The target was a bacterial NAD(+)/NADH kinase, an enzyme that phosphorylates its dinucleotide substrate. The binding site combined helices, strands and loops.

Target sequence: MKNKEIKKIIIFCKLGLEDSSELKSIKNYLDNKNISHITYVNDRKNEIEFDLENVGLLISLGGDGNIISACRYLANSNIPVFGVNAGNLGFLTEFKTTEFETGMNEFLSGSYKLERPFLLSVQIKLNNGKILQKYAFNDAVFNRANHLLLADIKTSFKGDIFNNYNADGLIISTPSGSTAYNLSAGGSIIYPLSRVFMLTPICSHSLTQRPIVLPKSFFIDIISANCTLSIDGQEVFNKDEFKSVRIGLSNVRANIIRRKNSSYFRVLNEKLNWGEVR

Starting minibinder, 94 residues: MSEREEERLFQRAARRVIRRVRRAARANGDRELERLVRRFARAVARGDDRAIARIQMRLLRYLYYNDYDLLYQIARYAPLIHRLLVRRARRRRR

Predicted complex (target, then binder):
Amino acid sequence: MKNKEIKKIIIFCKLGLEDSSELKSIKNYLDNKNISHITYVNDRKNEIEFDLENVGLLISLGGDGNIISACRYLANSNIPVFGVNAGNLGFLTEFKTTEFETGMNEFLSGSYKLERPFLLSVQIKLNNGKILQKYAFNDAVFNRANHLLLADIKTSFKGDIFNNYNADGLIISTPSGSTAYNLSAGGSIIYPLSRVFMLTPICSHSLTQRPIVLPKSFFIDIISANCTLSIDGQEVFNKDEFKSVRIGLSNVRANIIRRKNSSYFRVLNEKLNWGEVR
Amino acid sequence: MSEREEERLFQRAARRVIRRVRRAARANGDRELERLVRRFARAVARGDDRAIARIQMRLLRYLYYNDYDLLYQIARYAPLIHRLLVRRARRRRR
Repeated sequence: MKNKEIKKIIIFCKLGLEDSSELKSIKNYLDNKNISHITYVNDRKNEIEFDLENVGLLISLGGDGNIISACRYLANSNIPVFGVNAGNLGFLTEFKTTEFETGMNEFLSGSYKLERPFLLSVQIKLNNGKILQKYAFNDAVFNRANHLLLADIKTSFKGDIFNNYNADGLIISTPSGSTAYNLSAGGSIIYPLSRVFMLTPICSHSLTQRPIVLPKSFFIDIISANCTLSIDGQEVFNKDEFKSVRIGLSNVRANIIRRKNSSYFRVLNEKLNWGEVR
Repeated sequence: MSEREEERLFQRAARRVIRRVRRAARANGDRELERLVRRFARAVARGDDRAIARIQMRLLRYLYYNDYDLLYQIARYAPLIHRLLVRRARRRRR
């Protein structure tokens, strides 16, 4: 394990925590370990281009949303993400701030697990003909741009019409994203390392349109009218910016640090409280 | 399931959404979220099913763009609330 030889660490700080005692403690720990570090603040407005030279770790100070941003911005890198949260545990944050030093000592000694869920590939053909390659950790969501008009979302696979959605929107979700907006819209929970993705309509006006799970070998070509496209709720493309979108589960994976004794189903039970609604 | 049991489940789910969203809105100083959850709570108290459904969708959309962590926390209640509203609407049509 090469963690003992980490020369540089990125600290990715949620907006509002840049002057926090938690950030100062992280910096002090790294200074005491003689590890170079640089801090970026997540404003959630635009993708951040990290300086990745000699970087062996990103420390996320924030919630799950901050980890989600980091994983997108680190797409196509092998840099793992160490999630630290002062608040309640999320699905992705593994360590409370009071556990930071212990967790980092474990990581540096090689005592950890690496969870590597697949990202969603989102290829956007802009109106000017340029193709943008984006990745989503949780989802790509088409929402109607005007509350007076329904979204018209035409989907196809290899030129064959797959479905036409006339609805408030459409969620294309990774397994990791299945417990987020997808779940709220009526989609199923999907185990995070599954090789599938899901299409879940938002308030479909068709009585028969249900969520559908597709294998990793599929990609869906999408032409939409009167829609915005959102990536993880953080990057938004307006209705007049793009012609079409191609979406599928990619070979690009996130790299999230977990404790050795971490259990997905324990986290799922705690977060969803499967027996709590009585 | 009886209508009484369904009403208890609905009220419990709604209360949990309201409590968690209100707490987060106050902690973050998010006035728009606080206004949305207040309107949701009033719609629940009135039994105004159309308003409940409409405001829930606005709330979920708002959280998707502004607070992913809170969206995770309440995601399990929204489908339950929706199903119970649909069942109530079906009973009223009979």

On the target, the site included a strand surface around D139 and S230, a helical stretch from Y181 to A185, and nearby residues such as F91 and L272. The binder met it mainly through its third and fourth helices. All structures and binding effects described here were computed, not measured. Each variant was compared with the parent sequence, meaning the best design up to that point.

## Variant 1: position 78

Once A to L at position 78 was introduced, the predicted interaction with the target was undermined. The binder's A78, in the fourth helix, had rested against target S184. With leucine, the complex could not be modeled reliably, so a lack of room for the larger side chain was only a plausible explanation.

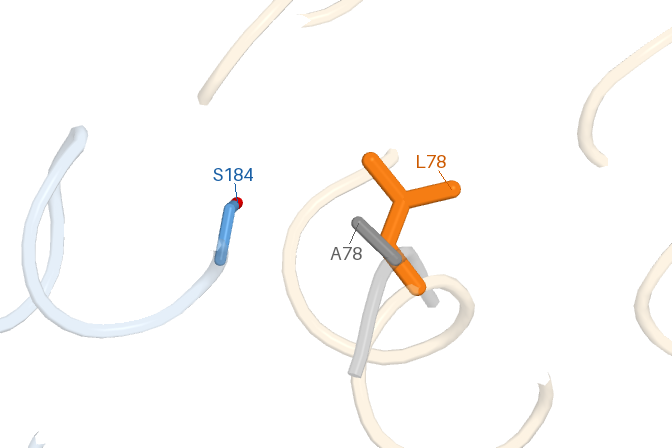
A to L at position 78 beside target S184, with the old side chain gray, the new one orange and target residues blue. Dashes in these pictures mark polar contacts in a single prediction; only those that persist from model to model count as bonds in the text.

## Variant 2: position 9

The mutation modeled here was L to E at position 9, and it appeared to leave binding unaffected. The first-helix leucine had touched target V277, whereas glutamate found no lasting partner. This hydrophobic contact probably contributed little.

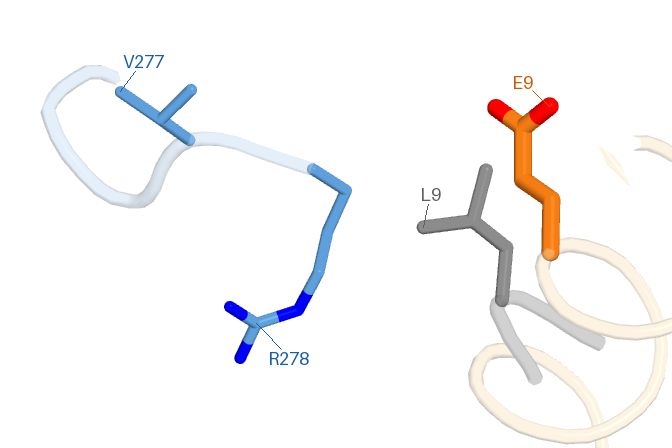
L to E at position 9, with target V277 and R278.

## Variant 3: position 64

With Y to I at position 64, predicted binding came out weaker than for the parent sequence. The binder's Y64, in the third helix, had lain against target V141, Y181 and their neighbors, hydrogen bonding to D139 and the G233 backbone. The variant had no dependable placement, but isoleucine lacks both the ring and the hydroxyl suited to this partly polar surface.

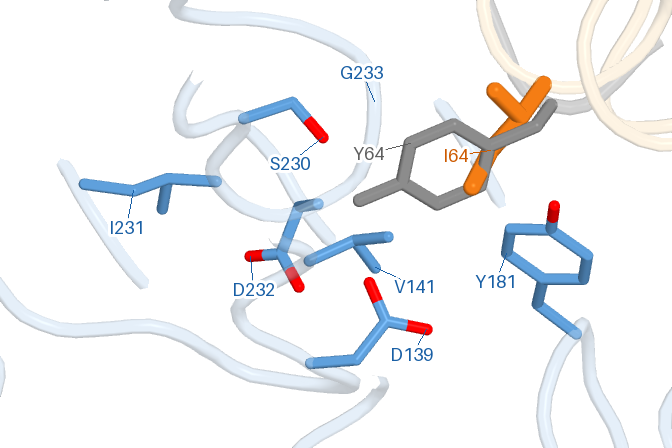
Y to I at position 64, with target residues including D139, V141, Y181 and G233.

## Variant 4: position 12

Once R to L at position 12 was in place, the predicted interaction stayed about level with the parent sequence. The first-helix arginine had only grazed target V277, and leucine made no persistent contact, suggesting a peripheral position. Binder R76 gained a contact with target N273, without evident benefit.

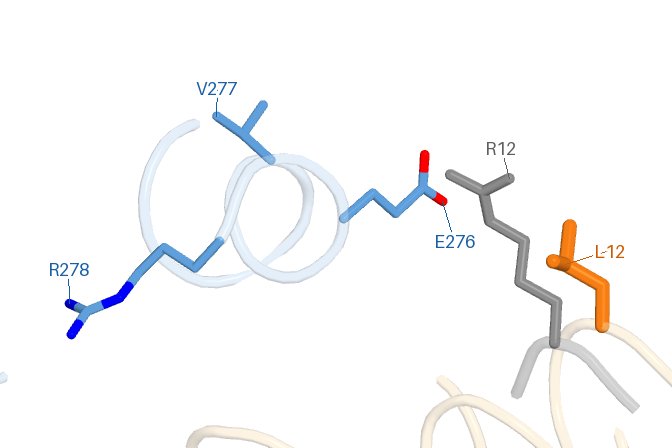
R to L at position 12, with target E276, V277 and R278.

## Variant 5: positions 64, 69 and 75

This model combined Y to L at position 64, D to N at position 69 and A to E at position 75, and it appeared to impair binding severely. Besides Y64's network, the mutations put at risk binder D69's hydrogen bonds to the backbone of target D64 and G65, and binder A75's fit against target L183. Asparagine might have eased repulsion from target D64, while glutamate would have brought charge beside a leucine. No trustworthy arrangement emerged, and no single mutation could be blamed.

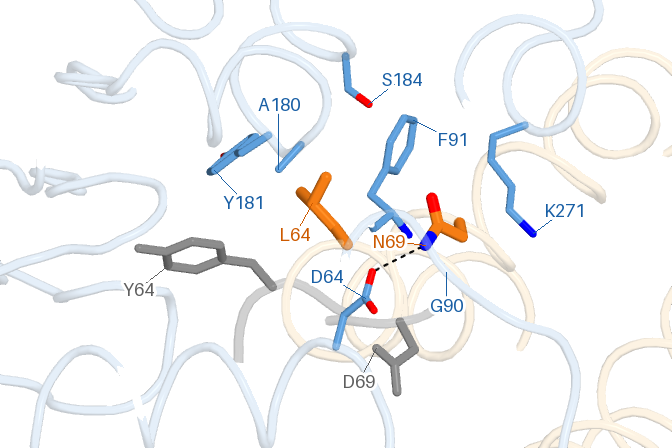
Y to L at position 64 and D to N at position 69, with target residues including D64, F91 and Y181.

## Variant 6: position 76

With R to E at position 76, computed binding was about equal to that of the parent sequence. The fourth-helix arginine had hydrogen bonded to the backbone of target K271 and L272. Glutamate kept only the packing against L272, so neither those bonds nor the positive charge seemed essential.

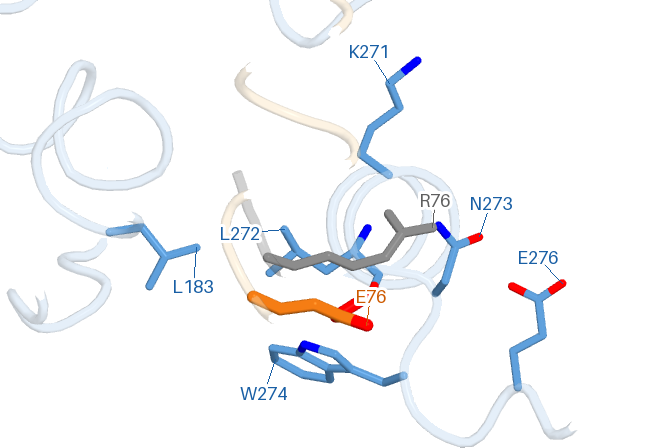
R to E at position 76, with target residues including L183, K271 and L272.

## Variant 7: position 60

Once L to D at position 60 was made, the predicted interaction was strengthened. Both side chains, in the third helix, touched target S184, and binder P79 lost its contact with that serine. A shorter or more polar residue may have suited the spot, though the contacts did not explain the gain. This variant became the parent sequence.

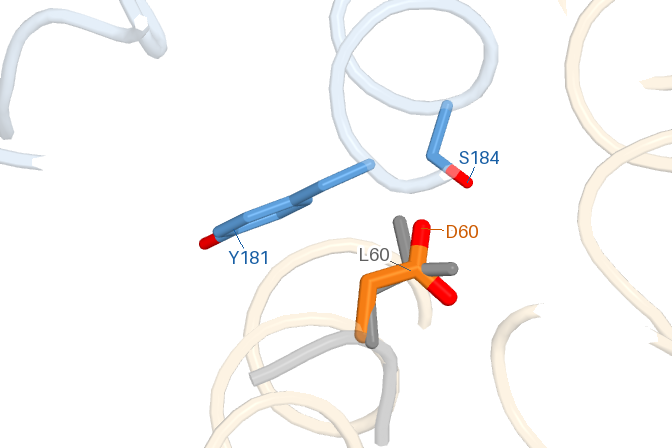
L to D at position 60, with target Y181 and S184.

## Variant 8: position 71

The next model carried L to Q at position 71, which appeared to impair binding greatly. Glutamine, like the fourth-helix leucine before it, lay against target Y181, but binder Y68 lost its hydrogen bond to target D139 and its contact with A180. A polar amide was probably a poor partner for the aromatic ring and may have unsettled the neighboring packing.

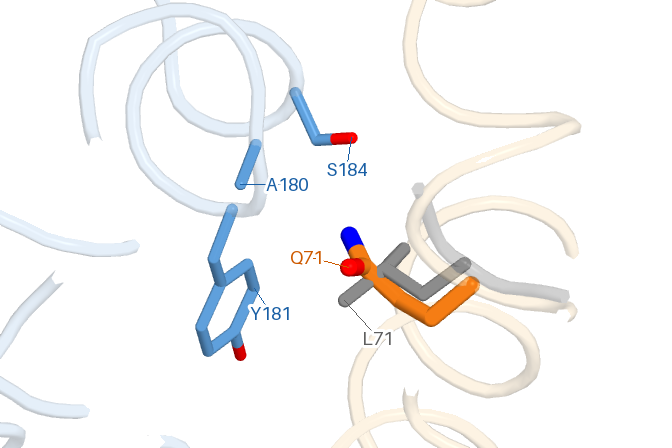
L to Q at position 71, with target A180, Y181 and S184.

## Variant 9: position 64

With Y to H at position 64, predicted binding fell far below that of the parent sequence. Histidine still touched target Y181 and G233 and hydrogen bonded to S230, but no longer reached D139 or V141. Binder Y65 and Y68 also lost their hydrogen bonds to target S230 and D139, respectively. A smaller ring apparently could not replace tyrosine's reach.

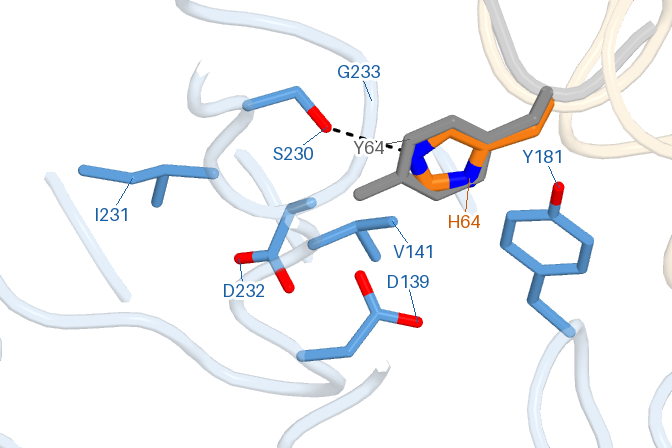
Y to H at position 64, with target residues including D139, Y181, S230 and G233.

## Variant 10: position 79

Once P to N at position 79 was introduced, the modeled interaction grew stronger. Proline, in the fourth helix, had by then been resting against target L183. Asparagine kept that contact and added hydrogen bonds to the backbone of L183 and G187, a likely source of the gain, since proline cannot donate any. Binder M57 shifted from target C203 to D168, I202 and S204, while binder D60 lost packing against S184. This variant became the parent sequence, retaining D60.

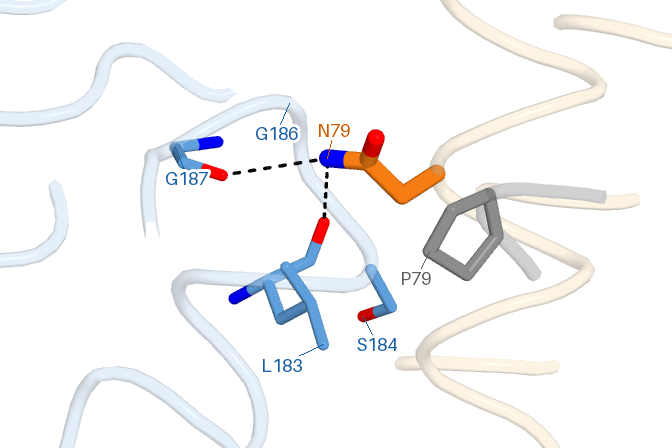
P to N at position 79, with target L183, S184, G186 and G187.

## Variant 11: position 75

Modeled in this case was A to P at position 75, and it appeared to weaken binding sharply. Proline touched target L183 as alanine had, but may have distorted the fourth helix. Binder D60 lost a hydrogen bond to target S184, and binder Y68 lost its links to target D139 and A180. New hydrogen bonds from binder Y64 and D69 did not compensate.

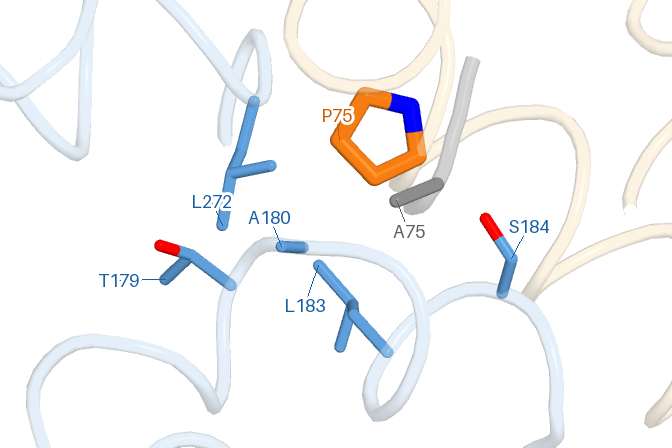
A to P at position 75, with target residues including A180, L183 and S184.

## Variant 12: positions 9, 75 and 76

With L to V at position 9, A to L at position 75 and R to L at position 76, predicted binding came out far weaker than for the parent sequence. In that parent, binder L9 had no stable contact, A75 met target L183, and R76 met target L272. The variant's placement was too uncertain to interpret. Crowding at position 75 was a reasonable suspicion, but that mutation was not tested alone.

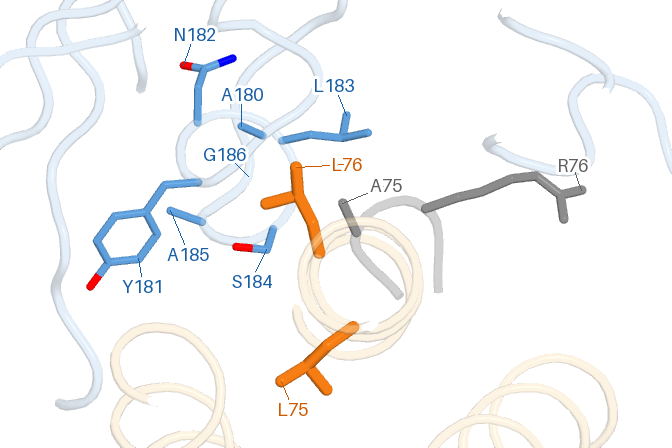
R to L at position 76 and A to L at position 75, laid onto the parent's pose, with target residues A180 through G186.

## Variant 13: positions 60, 72 and 76

Once D to A at position 60, Y to V at position 72 and R to F at position 76 were combined, the predicted interaction was strengthened. Alanine kept the contact with target Y181 but gave up the hydrogen bond to S184. Valine, in the fourth helix, still met target F91 and A180, without tyrosine's contact with T179 or bond to N138. Phenylalanine traded a bond to the target's L272 backbone for packing across L183, I189 and L272. Elsewhere, binder M57 exchanged target D168 for A185, and binder Y68 lost its bond to target D139.

Better hydrophobic coverage may have outweighed the lost bonds, though no mutation could be credited individually. All three joined N79 in the new parent sequence.

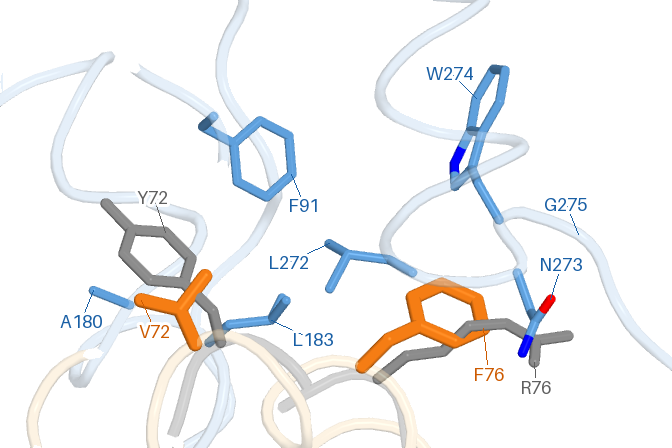
R to F at position 76 and Y to V at position 72, with target residues including F91, A180, L183 and L272.

## Variant 14: position 90

The mutation modeled here was R to K at position 90, and it appeared to leave binding much as it was. The fourth-helix arginine had sat near the like-charged target R210. Lysine kept the positive charge but made no consistent contact, and the parent sequence was retained.

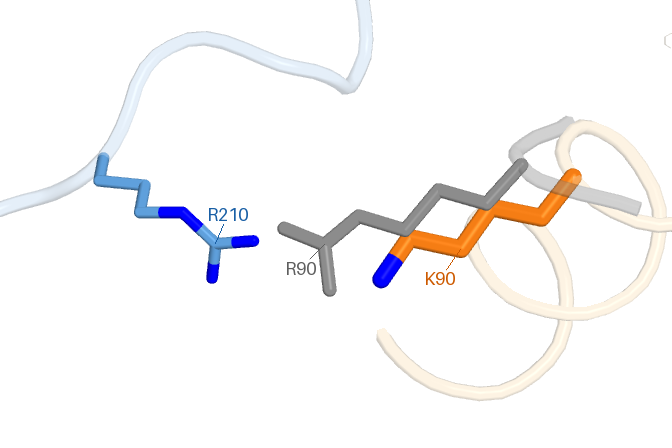
R to K at position 90, with target R210.

## What the predictions favored

The best design was variant 13, which differed from the start by A60, V72, F76 and N79. Its interface was modeled with confidence, and its predicted binding was far better than the starting design's.

Final sequence: MSEREEERLFQRAARRVIRRVRRAARANGDRELERLVRRFARAVARGDDRAIARIQMRLARYLYYNDYDLLVQIAFYANLIHRLLVRRARRRRR

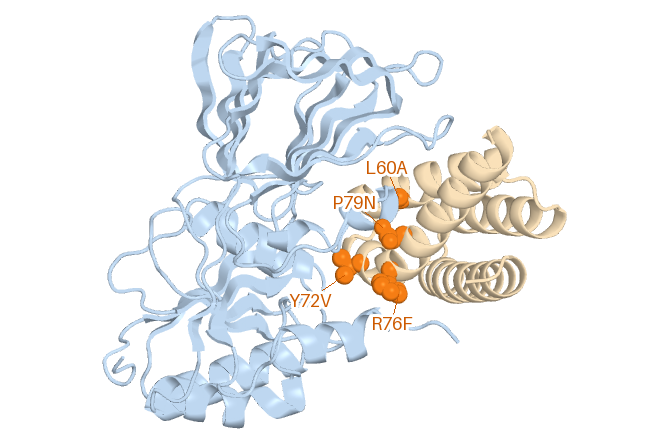
The final complex, with the target pale blue, the binder pale orange and side chains that differ from the start as orange spheres.

The predictions favored a binder with tyrosine at position 64 reaching target D139 and G233, leucine at 71 against target Y181, and asparagine at 79 bonding to the target backbone. Binder Y65 and Y68 supplied further hydrogen bonds, though neither was varied. Alanine suited positions 75 and 78, beside target L183 and S184. A short residue at 60, valine at 72 and phenylalanine on the target's hydrophobic patch at 76 were favored as a set.

Binder positions 9, 12 and 90 offered little leverage. The changes to avoid, according to these models, were replacing Y64 with a smaller or aliphatic residue, making position 71 polar, placing proline at 75, and adding bulk at 78 or possibly 75.